# Designing a nanobody against the phosphocarrier protein HPr

An arginine stands out on one face of HPr from a Planctomycetaceae bacterium, a positive charge among the alanines and glutamates of a largely helical site. The binder here is a nanobody directed at that face. All structures and effects described come from a structural model, so they are plausible predictions that no experiment has checked.

Target sequence: MTAATQELPQGPGPLTARRRVVFTRASGLHLRPADQLVRRAAAFQADIWLEGPGGRASGKSLLDLMVLAAACGTMLEIEARGPDAEEAVAALAALIGTGFEASEEGGHYAR

Starting nanobody: EVQLVESGGGVVQPGGSLRLSCVASRIGYRLKWMAWYRQTPGNQRDWLATILEGNFTVYADSVKGRFTVSRDNAKNTVYLQMNSLRPEDTALYYCRDKIRGYWGQGTLVTVSS

This is the structural model for those sequences.
Amino acid sequence: MTAATQELPQGPGPLTARRRVVFTRASGLHLRPADQLVRRAAAFQADIWLEGPGGRASGKSLLDLMVLAAACGTMLEIEARGPDAEEAVAALAALIGTGFEASEEGGHYAR
Amino acid sequence: EVQLVESGGGVVQPGGSLRLSCVASRIGYRLKWMAWYRQTPGNQRDWLATILEGNFTVYADSVKGRFTVSRDNAKNTVYLQMNSLRPEDTALYYCRDKIRGYWGQGTLVTVSS
């Protein structure tokens, strides 16, 4: 940690959080949305996983996410384990649930 | 180096409201993915709310319905509106840039009858 100060958010030890979300992007979880997901997941210290009908994927692995290949309408469960787990699942559920518009400038909720 | 600066803390009665602000010390520094946290005496720091690009917001269950995070791009400022305040909301409140990792120094909120 290059910041090296104790004023950072406390690391309260490993917490587990889960949240279900419906994947809403019509074109599915292809390279671009998978890359957006990976970059956002990287902001968290927690381990992050997504589970759907196609299996379980690390939220920080582009290859895993592309193999998961979630289609529009797919129910995904986001699981995070780590000090920022609740924060992580909330942010990623918003990204997925808005069809990745939450990560774009000027974005708004479609319909 | 950039410093985030919180302001708007103070003393307020239970049931009252307070609006916190977060700005960056550097001209031209854009506040994109920002989050609010608080730390109560003797306790761990808690995540409260996050605002993403496109003004999408998410909240910890503990503050949903009472706290609102928002952004004013013209003023390059992120806000935390706190309503229906309770004594247990007494804490030091911090903003953080989630992309770049910078923290503010905190602003003290005291809710006391």

Residues are numbered sequentially along each chain, not by an antibody scheme. That arginine is the target's Arg40, and at the start it forms a salt bridge with the binder's Glu53 in CDR2. The binder's Trp33 in CDR1 lies against Arg40, Ala43 and Phe44. The target's Glu87 meets three binder residues: Tyr37 and Trp47 of the framework, and Lys98 of CDR3.

Each variant carries one edit to the binder and is compared with the reference, the best design up to that point.

## Phe56Trp

What does a larger aromatic ring do at this CDR2 position? Phe56Trp is predicted to bind better, and it becomes the reference. The phenylalanine lies against the target's Thr98, Glu101, Ala102 and Tyr109, while the tryptophan keeps only Thr98 and Ala102. The broader ring may cover these small residues more effectively, but the contacts alone do not explain the gain.

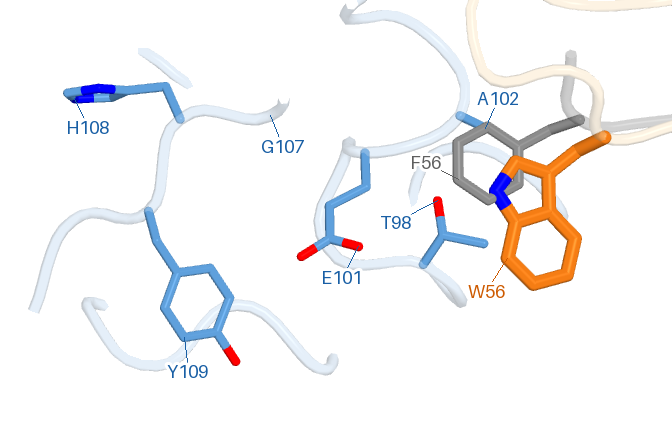
Phe56Trp near the target's Thr98, Glu101, Ala102 and Tyr109, with the old side chain gray, the new one orange and target residues blue. Here and below, any dashes link polar atoms that lie close in one sampled model; the description keeps to bonds found in a majority of the models.

## Leu52Trp

How does tryptophan fare earlier in CDR2? With Leu52Trp, predicted affinity is far lower. Leu52 rests on the target's Ala102, whereas the variant has no reliable placement on the target. The double ring may be too bulky for the available space.

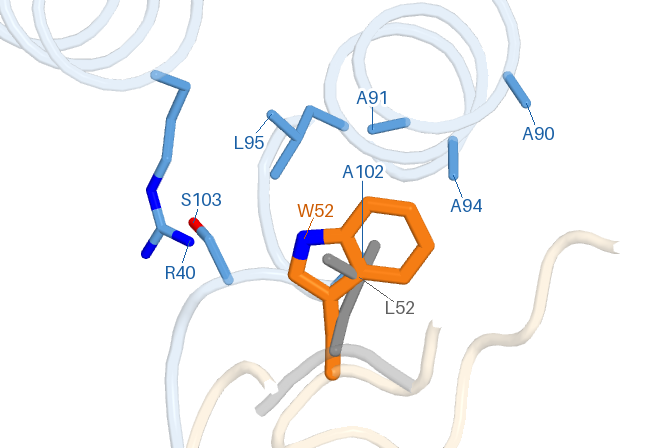
Leu52Trp laid onto the earlier design's pose, near the target's Arg40, Ala91, Ala94 and Ala102.

## Lys32Val

What happens when a CDR1 lysine becomes a short hydrophobic residue? Lys32Val is expected to be a much weaker binder. Lys32 only grazes the target's Glu105, and valine makes no lasting contact, although the binder's Glu53 gains packing against Ala102. A positive charge near this acidic loop probably matters more than so light a touch suggests.

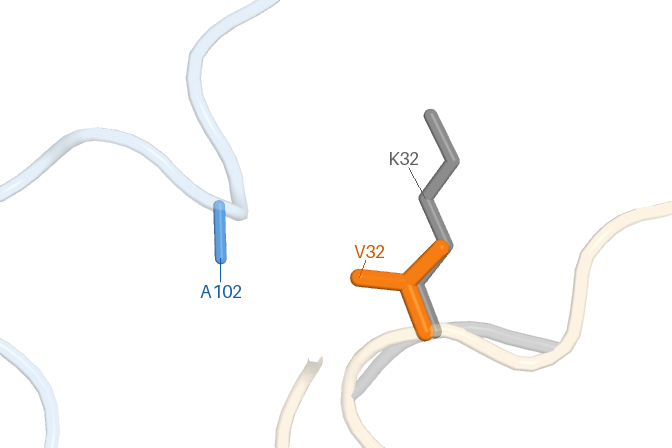
Lys32Val with the old binder laid onto the new pose, showing the target's Ala102.

## Leu52Thr

How does a small polar side chain do at position 52? Leu52Thr makes the modelled interaction much weaker. Leucine's contact with the target's Ala102 gives way to an uncertain binding arrangement. Threonine is shorter and branches next to the backbone, so it may be unable to supply the same nonpolar packing.

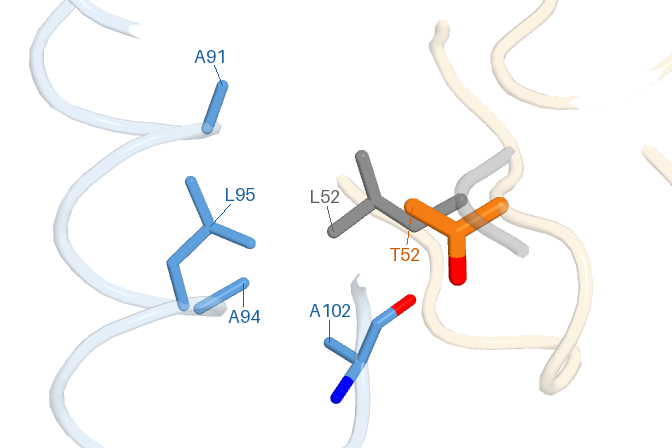
Leu52Thr laid onto the earlier design's pose, near the target's Ala91, Ala94, Leu95 and Ala102.

## Val58Ile

What is the effect of one more carbon at this CDR2 position? Val58Ile is far inferior by the computed score. Valine sits against the target's Ala90. Isoleucine reaches Ala91 as well, but the binder shifts on the target. The extra bulk may push apart a close fit, so an added contact need not be a gain.

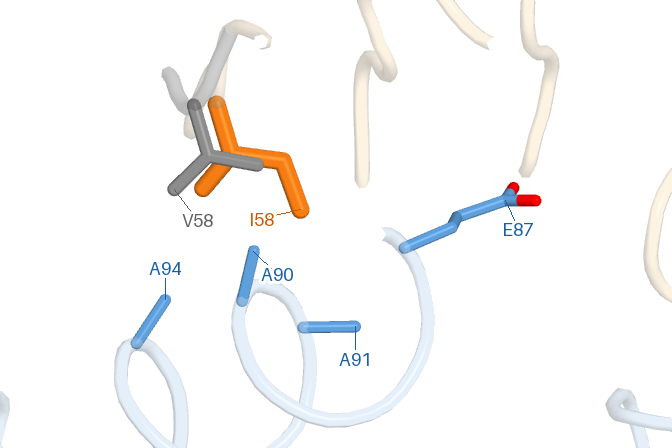
Val58Ile beside the target's Glu87, Ala90, Ala91 and Ala94.

## Arg30Ser

What follows from replacing a CDR1 arginine with serine? Arg30Ser is predicted to bind much worse. In the reference, Arg30 forms a salt bridge with the target's Glu105, and the short, neutral serine has no steady partner. As at position 32, losing positive charge beside this glutamate seems costly.

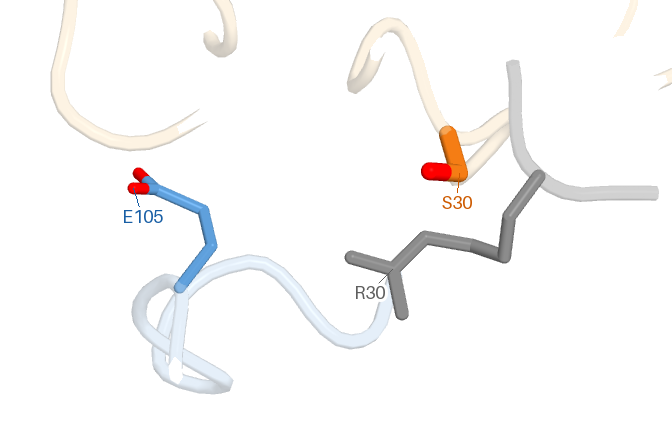
Arg30Ser and the target's Glu105.

## Trp33Glu

How does an acid fare beside the target's arginine? Predicted affinity falls sharply with Trp33Glu. The tryptophan spreads across the target's Arg40, Ala43 and Phe44, but glutamate merely brushes Ala43, and the binder takes a different pose. No salt bridge to Arg40 appears at this position. The patch probably needs a broad ring to cover the phenyl group and the arginine's long side chain.

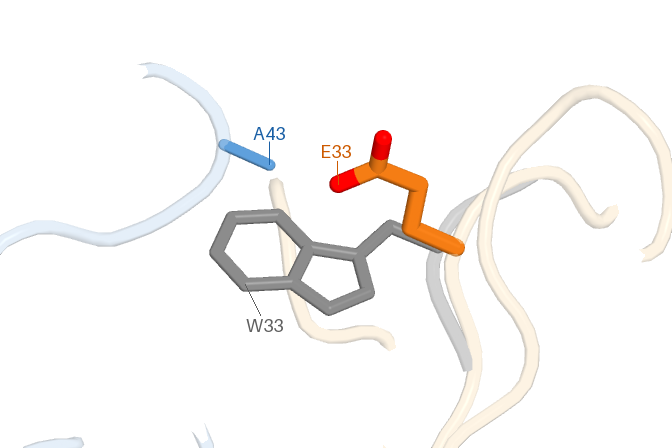
Trp33Glu with the old binder laid onto the new pose, showing the target's Ala43.

## Val58Ala

What about a smaller side chain at position 58? Val58Ala is expected to be a far weaker binder. Valine packs against the target's Ala90, while the alanine variant cannot be positioned with confidence. Together with the isoleucine result, this suggests a narrow size requirement that valine meets.

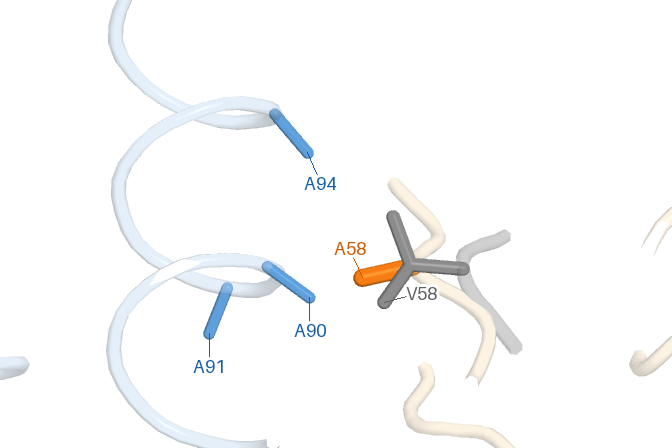
Val58Ala beside the target's Ala90, Ala91 and Ala94.

## Gly54Trp

What happens when the CDR2 glycine acquires a large side chain? The modelled interaction gets much weaker with Gly54Trp. Glycine makes a backbone-to-backbone hydrogen bond with the target's Ala102. Tryptophan instead packs against Leu95, Thr98 and Ala102, and the binder shifts, bringing its Glu53 against the target's Tyr109 and its Trp56 against Ala94. These new contacts apparently cannot replace the close backbone approach that glycine allows.

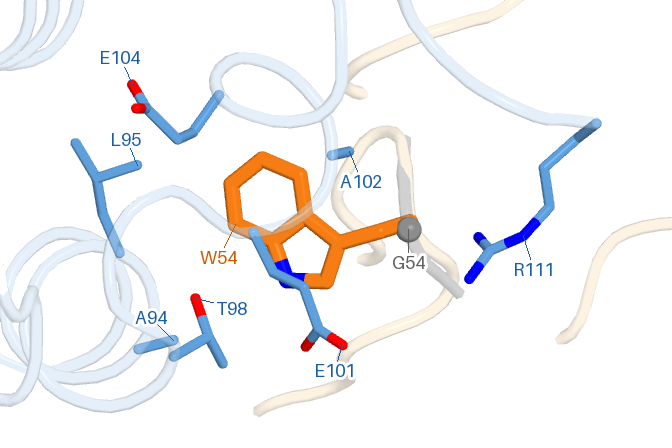
Gly54Trp near the target's Ala94, Leu95, Thr98 and Ala102.

## Ala35Glu

How does a negative charge do at the end of CDR1? Ala35Glu has a much lower predicted affinity. Alanine just touches the target's Glu87, and with glutamate the model finds no dependable pose. A likely cause is that the edit crowds a second acid against Glu87, which already has a hydrogen bond to the binder's Tyr37 and a salt bridge to its Lys98.

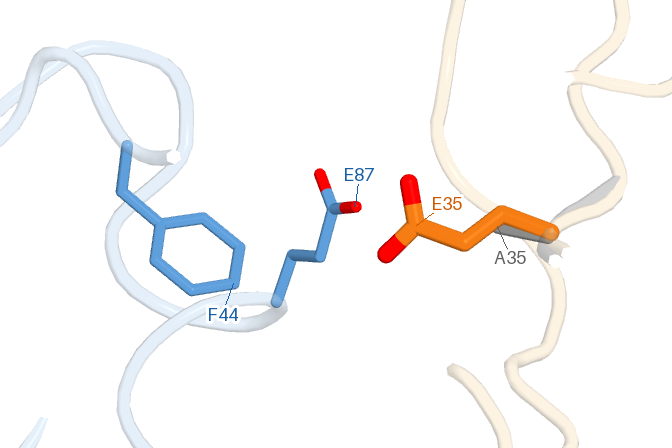
Ala35Glu laid onto the earlier design's pose, near the target's Phe44 and Glu87.

## Trp56Ser

What does serine do in place of the ring at position 56? Trp56Ser is predicted to bind worse. Tryptophan covers the target's Thr98 and Ala102, whereas serine only skims Thr98. Serine, phenylalanine and tryptophan rank in order of increasing size, which suggests that this position rewards a broad packing surface.

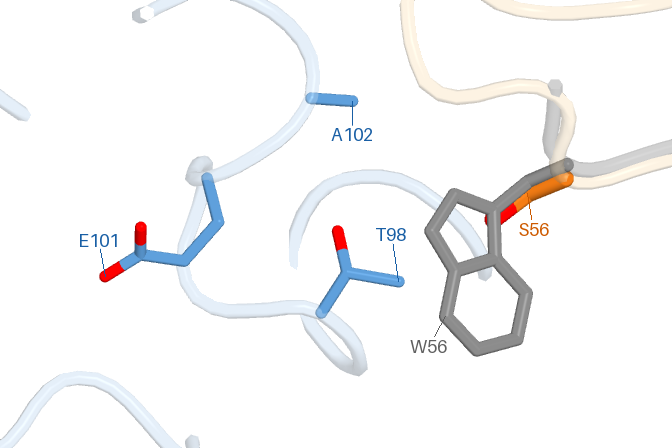
Trp56Ser near the target's Thr98, Glu101 and Ala102.

## Tyr59Arg

What comes of exchanging a CDR2 tyrosine for arginine? Tyr59Arg is inferior by the computed score. Neither side chain has a persistent contact with the target, so the interface offers no direct explanation. The tyrosine may help support the binder's own structure.

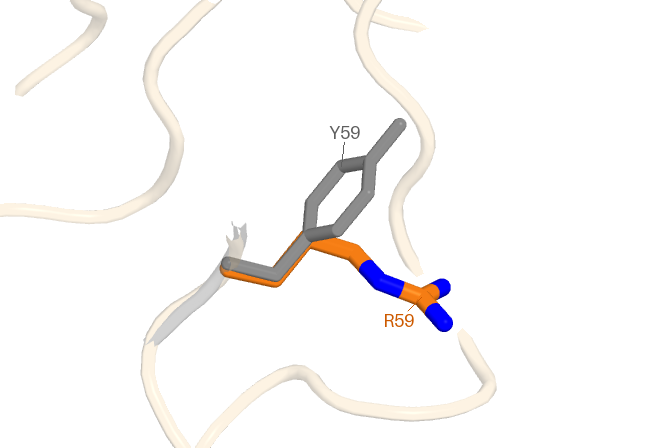
Tyr59Arg, with no target residue close enough to be drawn.

## Leu52Lys

How does a long, charged side chain fare at position 52? Leu52Lys weakens the modelled interaction greatly. Where leucine packs against the target's Ala102, lysine leaves the complex without a well-defined pose. Its charge is probably a poor match for a mostly nonpolar patch with the target's Arg40 nearby.

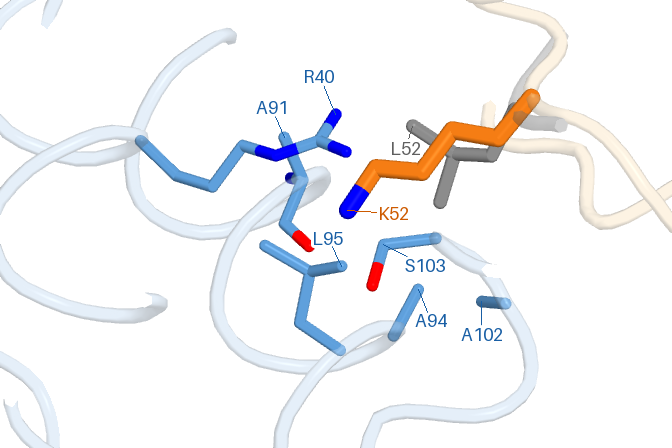
Leu52Lys laid onto the earlier design's pose, near the target's Arg40, Ala91, Ala94 and Ala102.

## Lys32Arg

What if position 32 carries a different positive group? Lys32Arg leaves predicted affinity essentially unchanged, so the reference keeps its lysine. Arginine turns a glancing contact with the target's Glu105 into a salt bridge. Set beside the valine result, this suggests that having a positive side chain here matters more than the exact contact it makes.

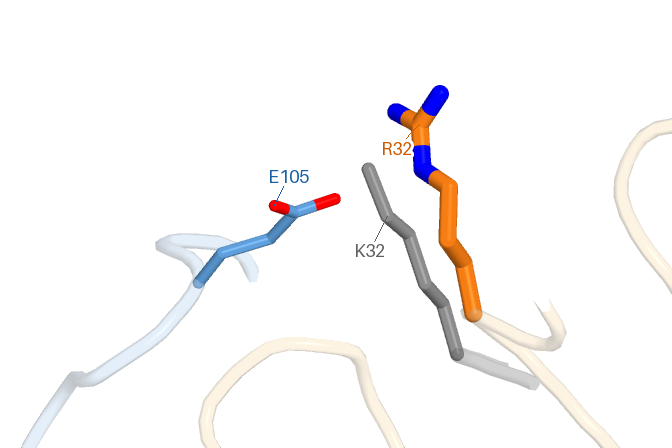
Lys32Arg and the target's Glu105.

## Leu52Phe

What does a single aromatic ring do at position 52? Leu52Phe is expected to be a stronger binder, and it becomes the reference, with Trp56 retained. Leucine packs only against the target's Ala102, while phenylalanine also reaches Ala91 and Ala94. The binder's Lys32 now packs against Glu105 and forms a salt bridge with it. A flat ring seems to fill the space over these small alanines without the excess bulk of tryptophan.

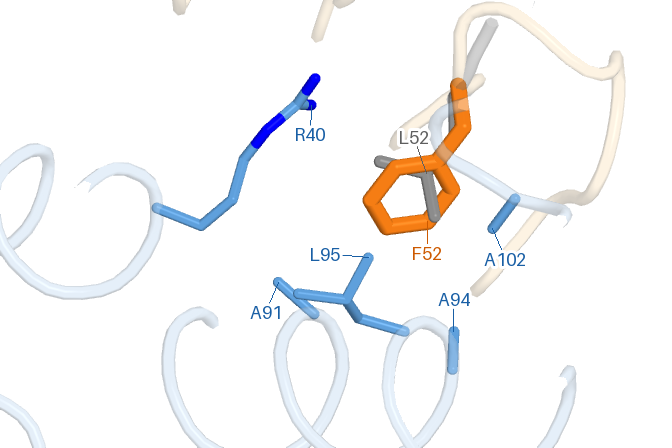
Leu52Phe near the target's Arg40, Ala91, Ala94 and Ala102.

## Phe52Ile

How does a branched aliphatic side chain compare with that ring? Phe52Ile is predicted to bind far worse. Phenylalanine spans the target's Ala91, Ala94 and Ala102, but the isoleucine variant has no trustworthy placement. Leucine has the same composition and does hold a pose, so shape probably matters. Like threonine, isoleucine branches right beside the backbone.

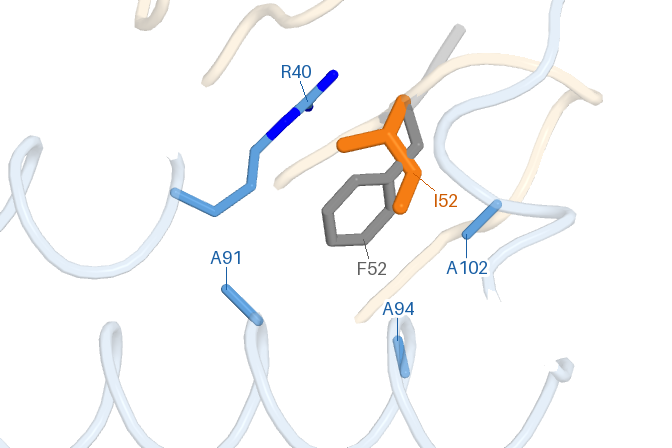
Phe52Ile laid onto the earlier design's pose, near the target's Arg40, Ala91, Ala94 and Ala102.

## The resulting design

The best design overall is Phe56Trp + Leu52Phe. Its predicted affinity is far higher than that of the starting nanobody, and its interface is modelled with confidence.

Final nanobody: EVQLVESGGGVVQPGGSLRLSCVASRIGYRLKWMAWYRQTPGNQRDWLATIFEGNWTVYADSVKGRFTVSRDNAKNTVYLQMNSLRPEDTALYYCRDKIRGYWGQGTLVTVSS

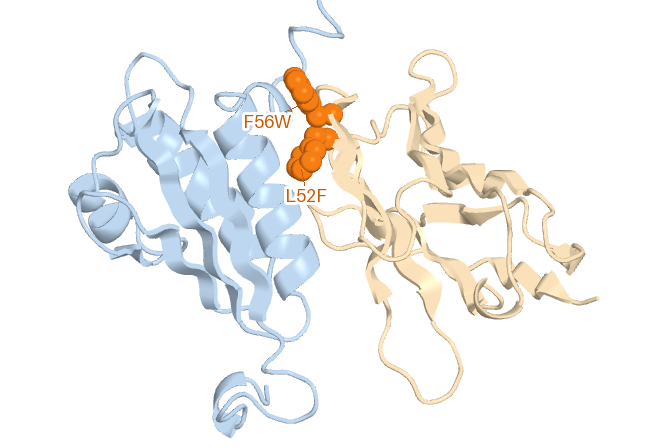
The whole final complex, with the target pale blue, the binder pale orange and the side chains changed by Phe56Trp + Leu52Phe as orange spheres.

## What this target wants from a binder

The predictions favor three aromatic side chains, each matched to its patch. The binder's Trp33 covers the target's Arg40, Ala43 and Phe44, its Phe52 lies over Ala91, Ala94 and Ala102, and its Trp56 covers Thr98, Glu101 and Ala102. They also favor valine at binder position 58, against the target's Ala90, and glycine at 54, where the backbone bonds to Ala102.

Positive side chains are favored at binder positions 30 and 32, near the target's Glu105, with lysine and arginine about equal at 32. The modelled interface also includes salt bridges from the binder's Glu53 to Arg40 and from its Lys98 to Glu87, along with the binder's Tyr37 and Trp47 against Glu87, although no variant tests these positions.

The predictions argue against glutamate at binder positions 33 and 35, tryptophan at 54, serine at 56, arginine at 59, and either enlarging or shrinking Val58. At 52 they disfavor tryptophan, lysine, and the beta-branched threonine and isoleucine. Added bulk appears to help only where the binder can accommodate it without being moved on the target.